Minibinder design review: phosphotransferase system EIIB

The target was the phosphotransferase system EIIB protein from Actinomycetes, possibly a single domain of it.

Target sequence: MSAKAESLIAAIGGRSNIGNVEACITRLRIEVSDPTKVDEEALREAGAFGVVLQGPVVQVVVGPEADALSAAMSKLLA

Starting binder sequence: SKYEEMEKKAKKIVKGKKVTNEKDFEKIMEEILKVFFKYSKESSEFIPKVFIGLDAVYEEFAKVFKDKKEFAKKSQELIEKFYEKNN

In silico complex, binder last:
Amino acid sequence: MSAKAESLIAAIGGRSNIGNVEACITRLRIEVSDPTKVDEEALREAGAFGVVLQGPVVQVVVGPEADALSAAMSKLLA
Amino acid sequence: SKYEEMEKKAKKIVKGKKVTNEKDFEKIMEEILKVFFKYSKESSEFIPKVFIGLDAVYEEFAKVFKDKKEFAKKSQELIEKFYEKNN
Repeated sequence: MSAKAESLIAAIGGRSNIGNVEACITRLRIEVSDPTKVDEEALREAGAFGVVLQGPVVQVVVGPEADALSAAMSKLLA
Repeated sequence: SKYEEMEKKAKKIVKGKKVTNEKDFEKIMEEILKVFFKYSKESSEFIPKVFIGLDAVYEEFAKVFKDKKEFAKKSQELIEKFYEKNN
């Protein structure tokens, strides 16, 4: 869980690029400062099924673990 | 956006359908999977697109499952099974 959360944070451009992380059923909704730093291939390697960029918001599809991953990421970003 | 297209497709399929048990969910899910697979056969697109659509219609299935985690676990199970069968 923690290692997967760390990999996801790195793939999104690191702590400095992340404003907020929320879970929505099967996906993570992540607000980012610079969308160009989001590494889609790295997100897939970290276990994401897919990624949708929508302006300053990154939707990362992770499946059933979305709530747990969101909580783990929030702890690391605190 | 592609995100909104997936949501619309799933909502259209579910519209007007009665869902009272897990068997109903599985029937509707099979229809969703067939429709989505028609448009994208690559697992890197198919699987996340299905999840996006399912999230948009979760409320229609909410009373069938204990919680959203069980909904997501069963959904993933059906998605992977369908993909393996049809790929």

All structures were modeled, and the effects on binding are estimates that have not been tested experimentally.

The first variant, Y3V with F71L, was predicted to impair binding severely. In the binder's first helix, Y3 had hydrogen-bonded to target R27 and rested against R27 and Q59. Valine, shorter and without a hydroxyl, met target V52 and Q54 instead. In the fourth helix, leucine lost F71's contact with target I25. New contacts elsewhere, including a salt bridge from binder E7 to R27, apparently could not compensate.

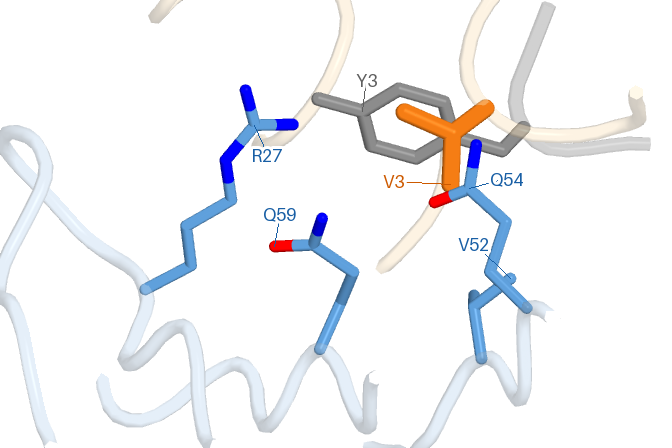
Y3V near target R27, V52, Q54 and Q59, with the old side chain gray, the new one orange and target residues blue. Dashes in these pictures mark polar contacts in a single prediction; the text follows the consensus of the predictions, so the two can differ.

With D55L, K68R and A72S, predicted affinity fell sharply, and the binder could not be placed reliably. D55, in the third helix, had hydrogen-bonded to target T26, including its backbone, and formed a salt bridge with R27. Leucine's side chain can do neither, a plausible cause, although binder K68's pairing with target D67 and A72's contact with target P64 were also at stake.

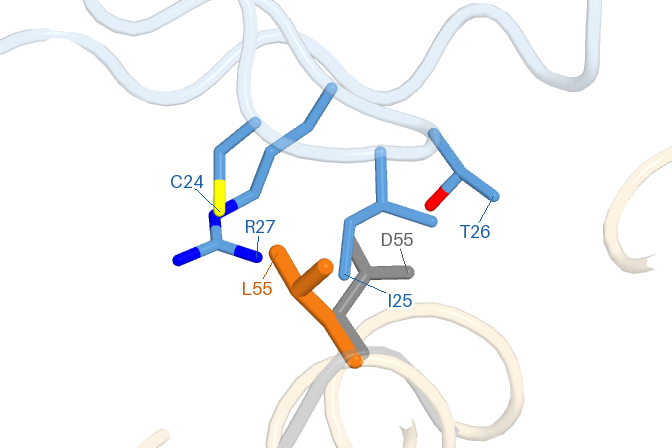
D55L overlaid on the parent's pose, beside target C24, I25, T26 and R27.

Combining S44V, I47K and D55N was also expected to hurt badly, leaving the binding mode uncertain. Asparagine keeps aspartate's size but lacks the charge that complemented target R27. Lysine also put a charge where binder I47 had lain against target F49, while binder S44 had only grazed the target.

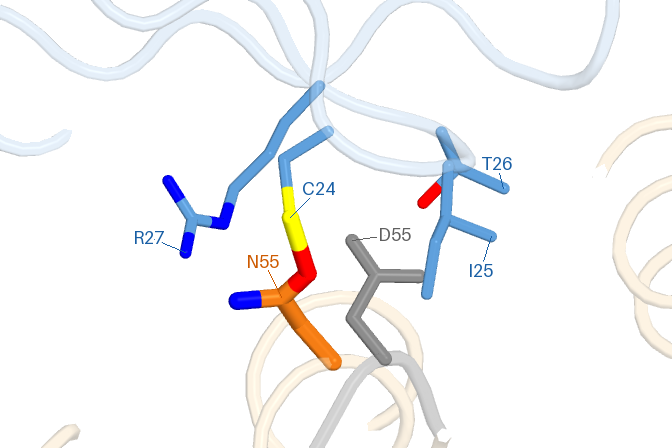
D55N beside target C24, I25, T26 and R27.

For S1H, Y3S and P48Y, predicted affinity decreased greatly. Neither H1 nor S3 held a steady target contact, so Y3's hydrogen bond to R27 was gone. In the third helix, tyrosine kept P48's contacts with target F49, G50 and V61 and added V52, but binder K68 lost its salt bridge to target D67. The extra coverage seemingly did not offset the losses.

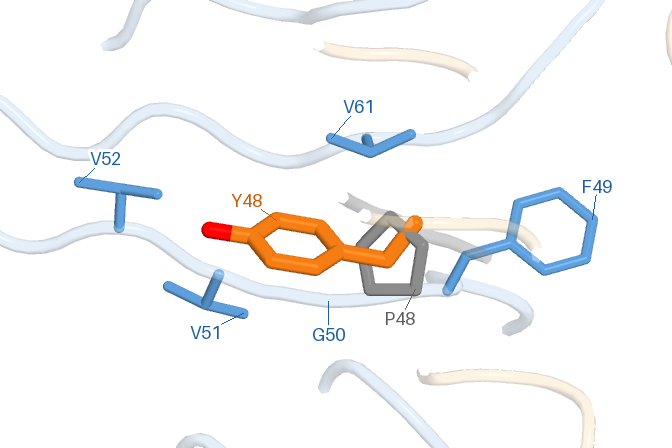
P48Y beside target F49, G50, V51, V52 and V61.

The pair D55Q and A72Q was predicted to impair binding strongly and gave no dependable complex. Glutamine can hydrogen-bond, but it is neutral and longer than aspartate, probably a poor match for target T26 and R27. The second glutamine may have crowded target P64.

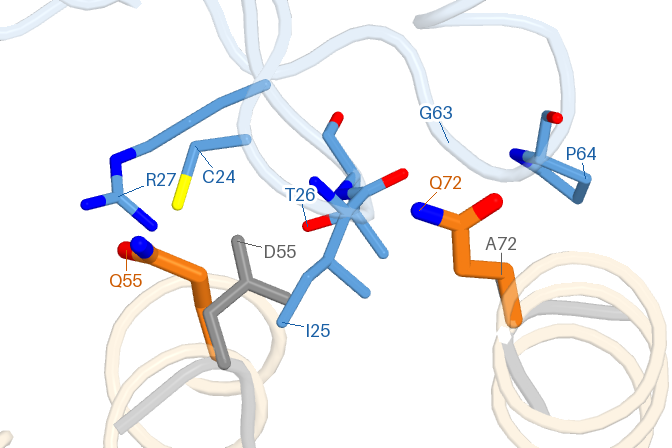
D55Q and A72Q overlaid on the parent's pose, with target C24, I25, T26, R27, G63 and P64.

When D55Y accompanied A72Q, predicted affinity again fell steeply, with no clear docking position. A bulky ring replaced the compact carboxylate at target T26 and R27. Because this variant and the last shared A72Q, neither isolated the effect of losing D55.

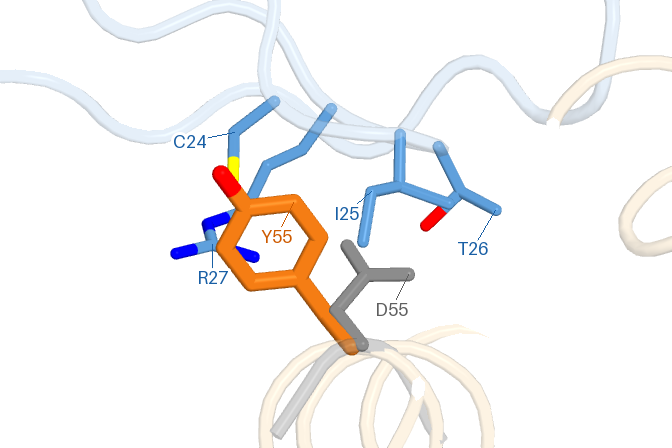
D55Y overlaid on the parent's pose, beside target C24, I25, T26 and R27.

Y3H, F51Y and D55F together were expected to hurt considerably, and the complex was poorly defined. Phenylalanine removed D55's polar chemistry, and histidine shortened the binder's reach toward target R27. Binder F51, in the third helix, had nestled among target T26, F49 and V61, where an added hydroxyl may have lacked room or a partner.

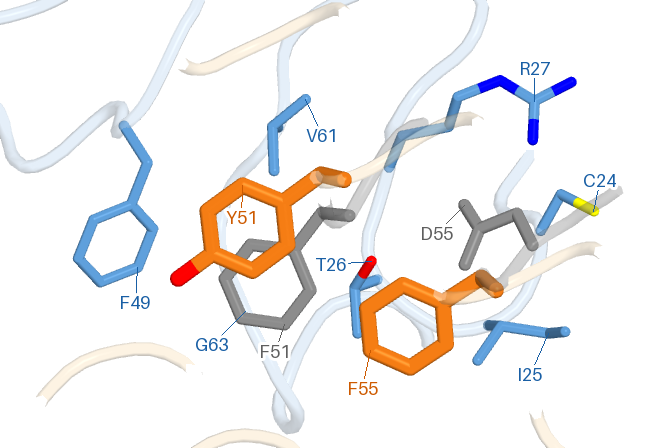
D55F and F51Y with target C24, I25, T26, R27, F49, V61 and G63.

A large decrease in predicted affinity followed I47Y, D55R and F71L. The model found no convincing placement, but arginine would have brought a positive charge toward target R27, replacing attraction with likely repulsion. The other mutations altered side chains that had covered target F49 and I25.

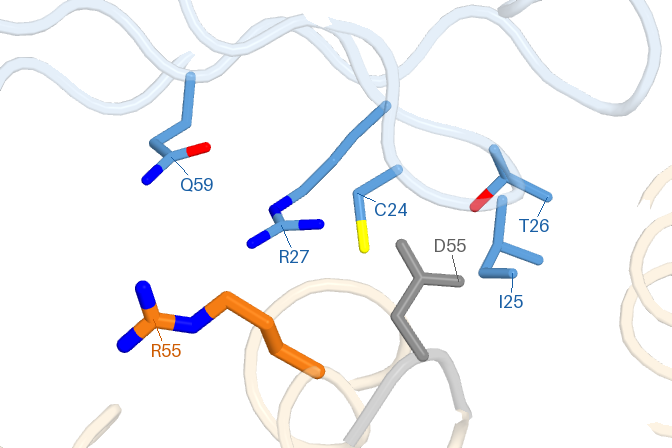
D55R beside target C24, I25, T26, R27 and Q59.

S44Y with Q76L left predicted affinity about the same. Tyrosine, like the serine before it, only brushed target R44 and F49, now also skimming G50. In the fourth helix, leucine kept Q76's contact with target F49 but lost P64. Both binder positions seemed tolerant, and the original sequence remained the parent.

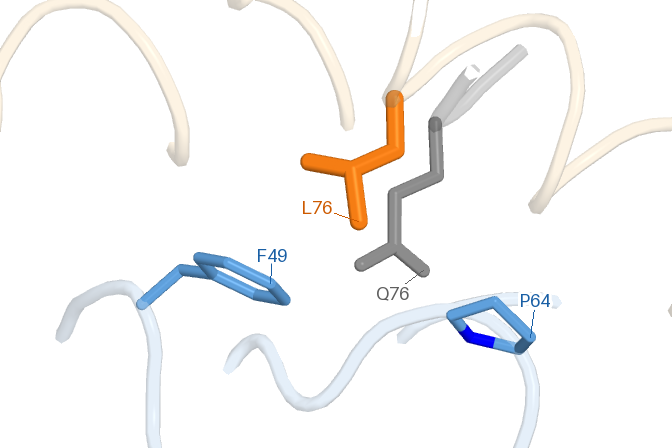
Q76L near target F49 and P64.

The F51I and A72E variant was predicted to impair binding heavily, and its position on the target was unresolved. Branched isoleucine probably could not span target T26, F49 and V61 as the ring had. Glutamate also introduced bulk and charge beside nonpolar target P64.

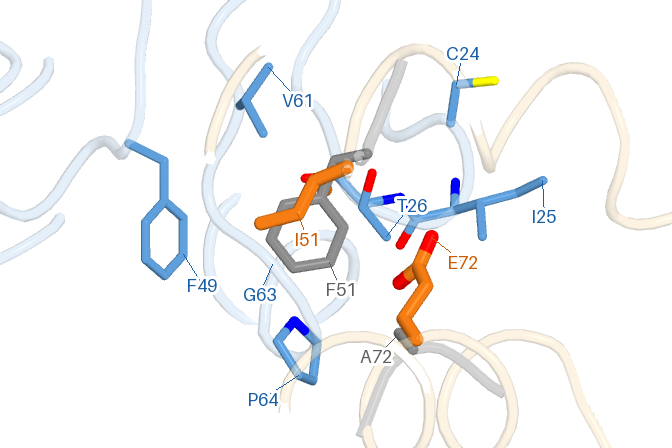
F51I and A72E overlaid on the parent's pose, with target C24, I25, T26, F49, V61, G63 and P64.

E42D with A72G was predicted to improve binding. Binder residue 42, in a loop, had no steady target contact before or after. Glycine only skimmed target T26 and P64, where alanine had pressed against P64, and binder K68 lost its salt bridge to target D67. These contacts did not explain the gain, though removing a methyl group may have let the helix settle differently. Both mutations were carried into the new parent sequence.

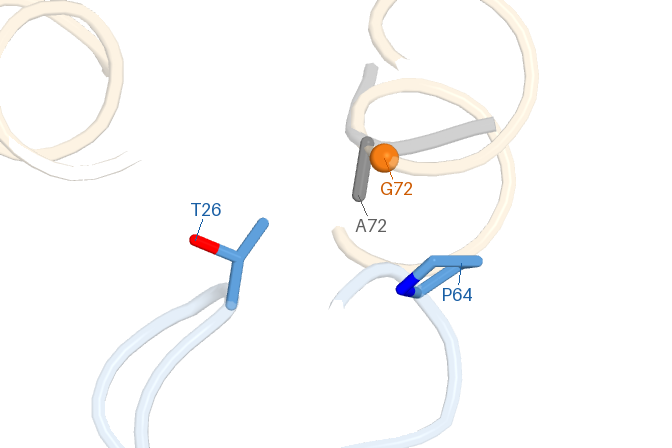
A72G near target T26 and P64.

Against that parent sequence, F51V, D55N and G72A were expected to hurt greatly, and no trustworthy arrangement emerged. Valine offered much less surface than F51, which by then also reached target G63, and asparagine again removed the charge facing target R27. The alanine merely restored the starting residue, making it a less likely cause.

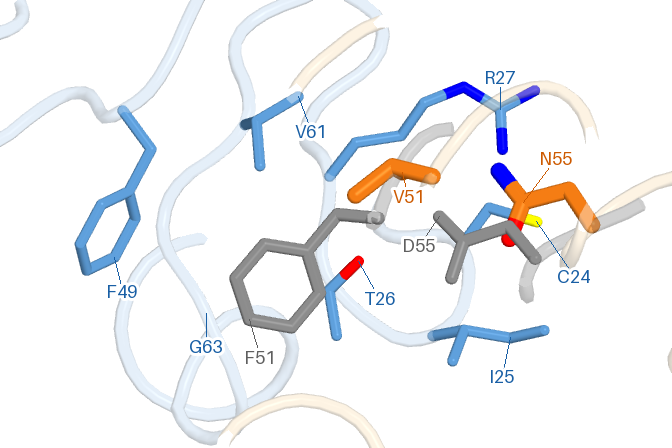
D55N and F51V with target C24, I25, T26, R27, F49, V61 and G63.

Predicted affinity fell markedly with I47V and F71H. Valine still touched target F49, but the more polar histidine lost F71's hold on target I25. Binder Y3, though unchanged, lost its hydrogen bond to target R27 and its contacts with R27 and Q54, suggesting that the disturbance spread across the interface.

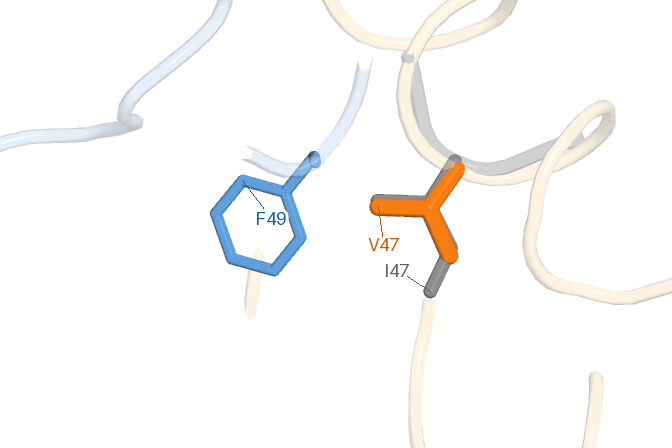
I47V beside target F49.

P48L, I52Y and Y58S were predicted to impair binding substantially, leaving no reliable model of the complex. All lay in the third helix. Larger side chains at 48 and 52 may have crowded the area around target V61, while serine removed the ring that had leaned on target I25. Their separate effects were unknown.

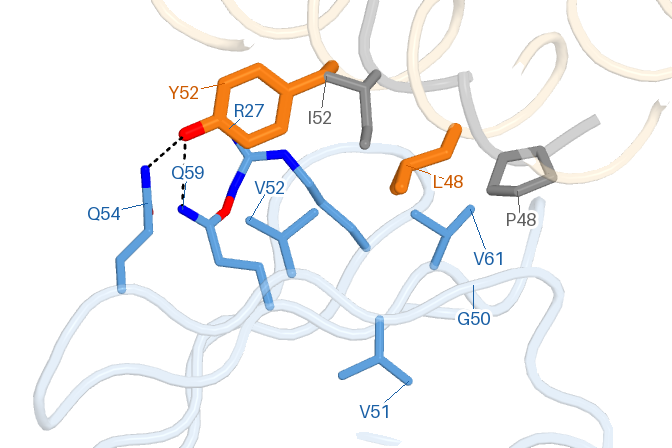
P48L and I52Y with target R27, G50, V51, V52, Q54, Q59 and V61.

With K68N, F71A and K73R in the fourth helix, predicted affinity decreased sharply and the binder's placement became uncertain. Binder K68 and F71 had both touched target I25, so shortening them probably left it exposed. Arginine was a milder change, keeping K73's charge beside target P64.

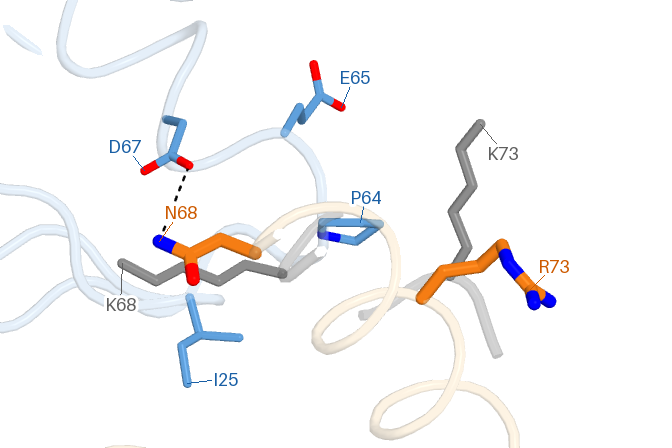
K68N and K73R with target I25, P64, E65 and D67.

The variant carrying Y58H, F71K and K73S was expected to hurt a great deal. Histidine preserved Y58's contact with target I25, but lysine lost F71's, and serine hardly reached target P64. Binder Y3 slipped away from target R27 and Q54. Binder K68 regained its salt bridge to target D67, which apparently mattered less than the lost packing.

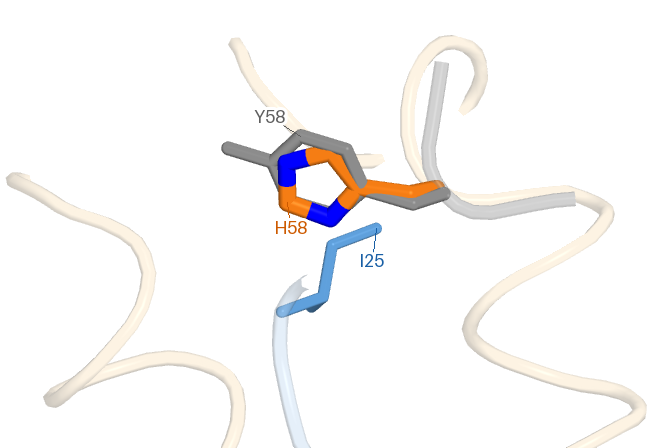
Y58H beside target I25.

Predicted affinity was essentially unchanged by P48A, G72A and K73E. A48 kept target F49 and V61 but lost G50, A72 restored packing against target P64, and binder Y3 lost target Q54. E73 still touched P64, despite lying near the like charge of target E65. The result suggested that glycine at 72 was not essential, although opposing effects could have canceled. The parent sequence was retained.

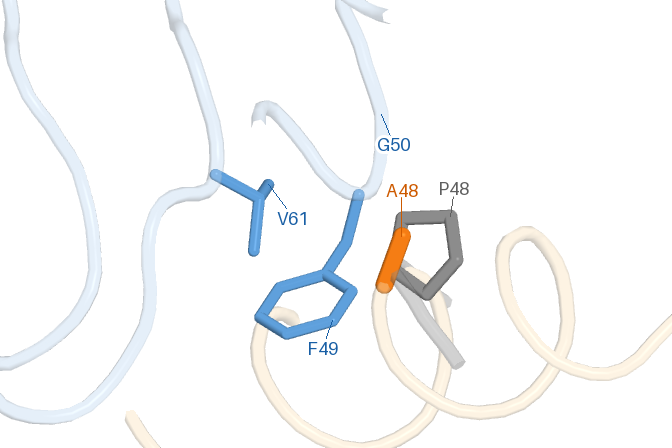
P48A beside target F49, G50 and V61.

With S44K, K73E and Q76L, predicted affinity rose. Binder S44 had made a backbone hydrogen bond to target R44, whereas lysine lay against that arginine, presumably using its long hydrocarbon segment. L76 stayed against target F49, E73 touched target P64 near E65, and binder F71 gained contact with target T26. K73E and Q76L had each appeared in neutral variants, which hinted at a role for S44K without isolating it. All three were kept.

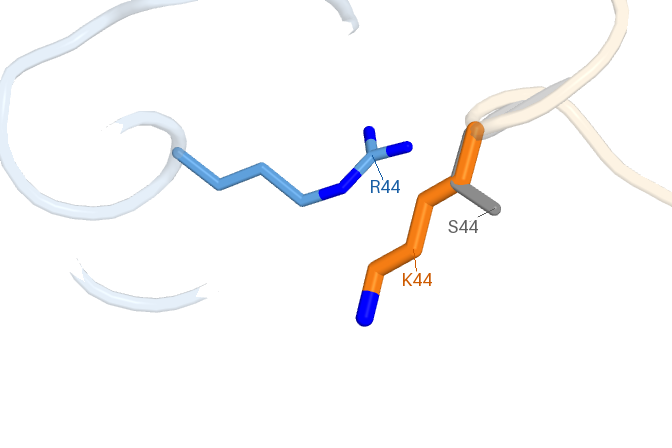
S44K beside target R44.

This variant was the best overall, carrying E42D, S44K, A72G, K73E and Q76L. Its predicted affinity was far above that of the starting design, and its confidently modeled interface also included a salt bridge from binder K69 to target E65.

Final binder sequence: SKYEEMEKKAKKIVKGKKVTNEKDFEKIMEEILKVFFKYSKDSKEFIPKVFIGLDAVYEEFAKVFKDKKEFGEKSLELIEKFYEKNN

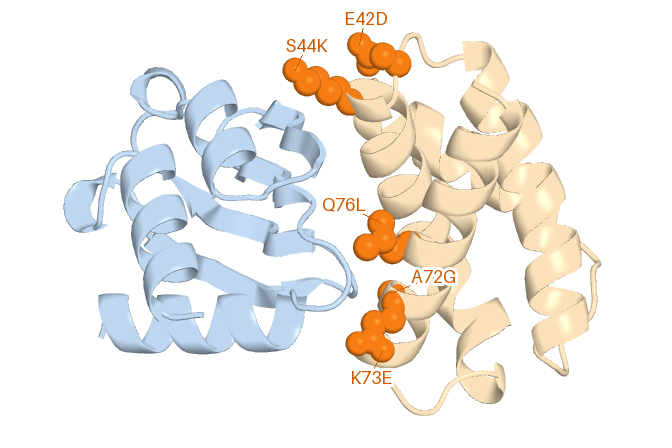
The final complex, with the target pale blue, the binder pale orange and side chains that differ from the start shown as orange spheres.

The predictions favored a compact, negatively charged side chain at binder position 55, hydrogen-bonding to target T26 and pairing with R27. Around that aspartate they favored aromatic residues: F51 over target T26, F49, V61 and G63, F71 against I25, and Y3 reaching R27 with a hydrogen bond. Every variant that replaced any of these four had much lower predicted affinity, although each also carried other mutations. Binder I47, P48 and I52 supplied nonpolar cover for target F49 and V61, and Y58 added cover for I25.

The models were more accommodating at binder positions 44, 73 and 76, where lysine, glutamate and leucine together did best, and the salt bridge to target D67 appeared dispensable. They favored glycine or alanine at 72, since larger residues there occurred only in poorly performing variants. On these predictions, the changes to avoid are neutralizing or reversing D55's charge, shrinking Y3, F51 or F71, and making the side chains that cover target I25 more polar.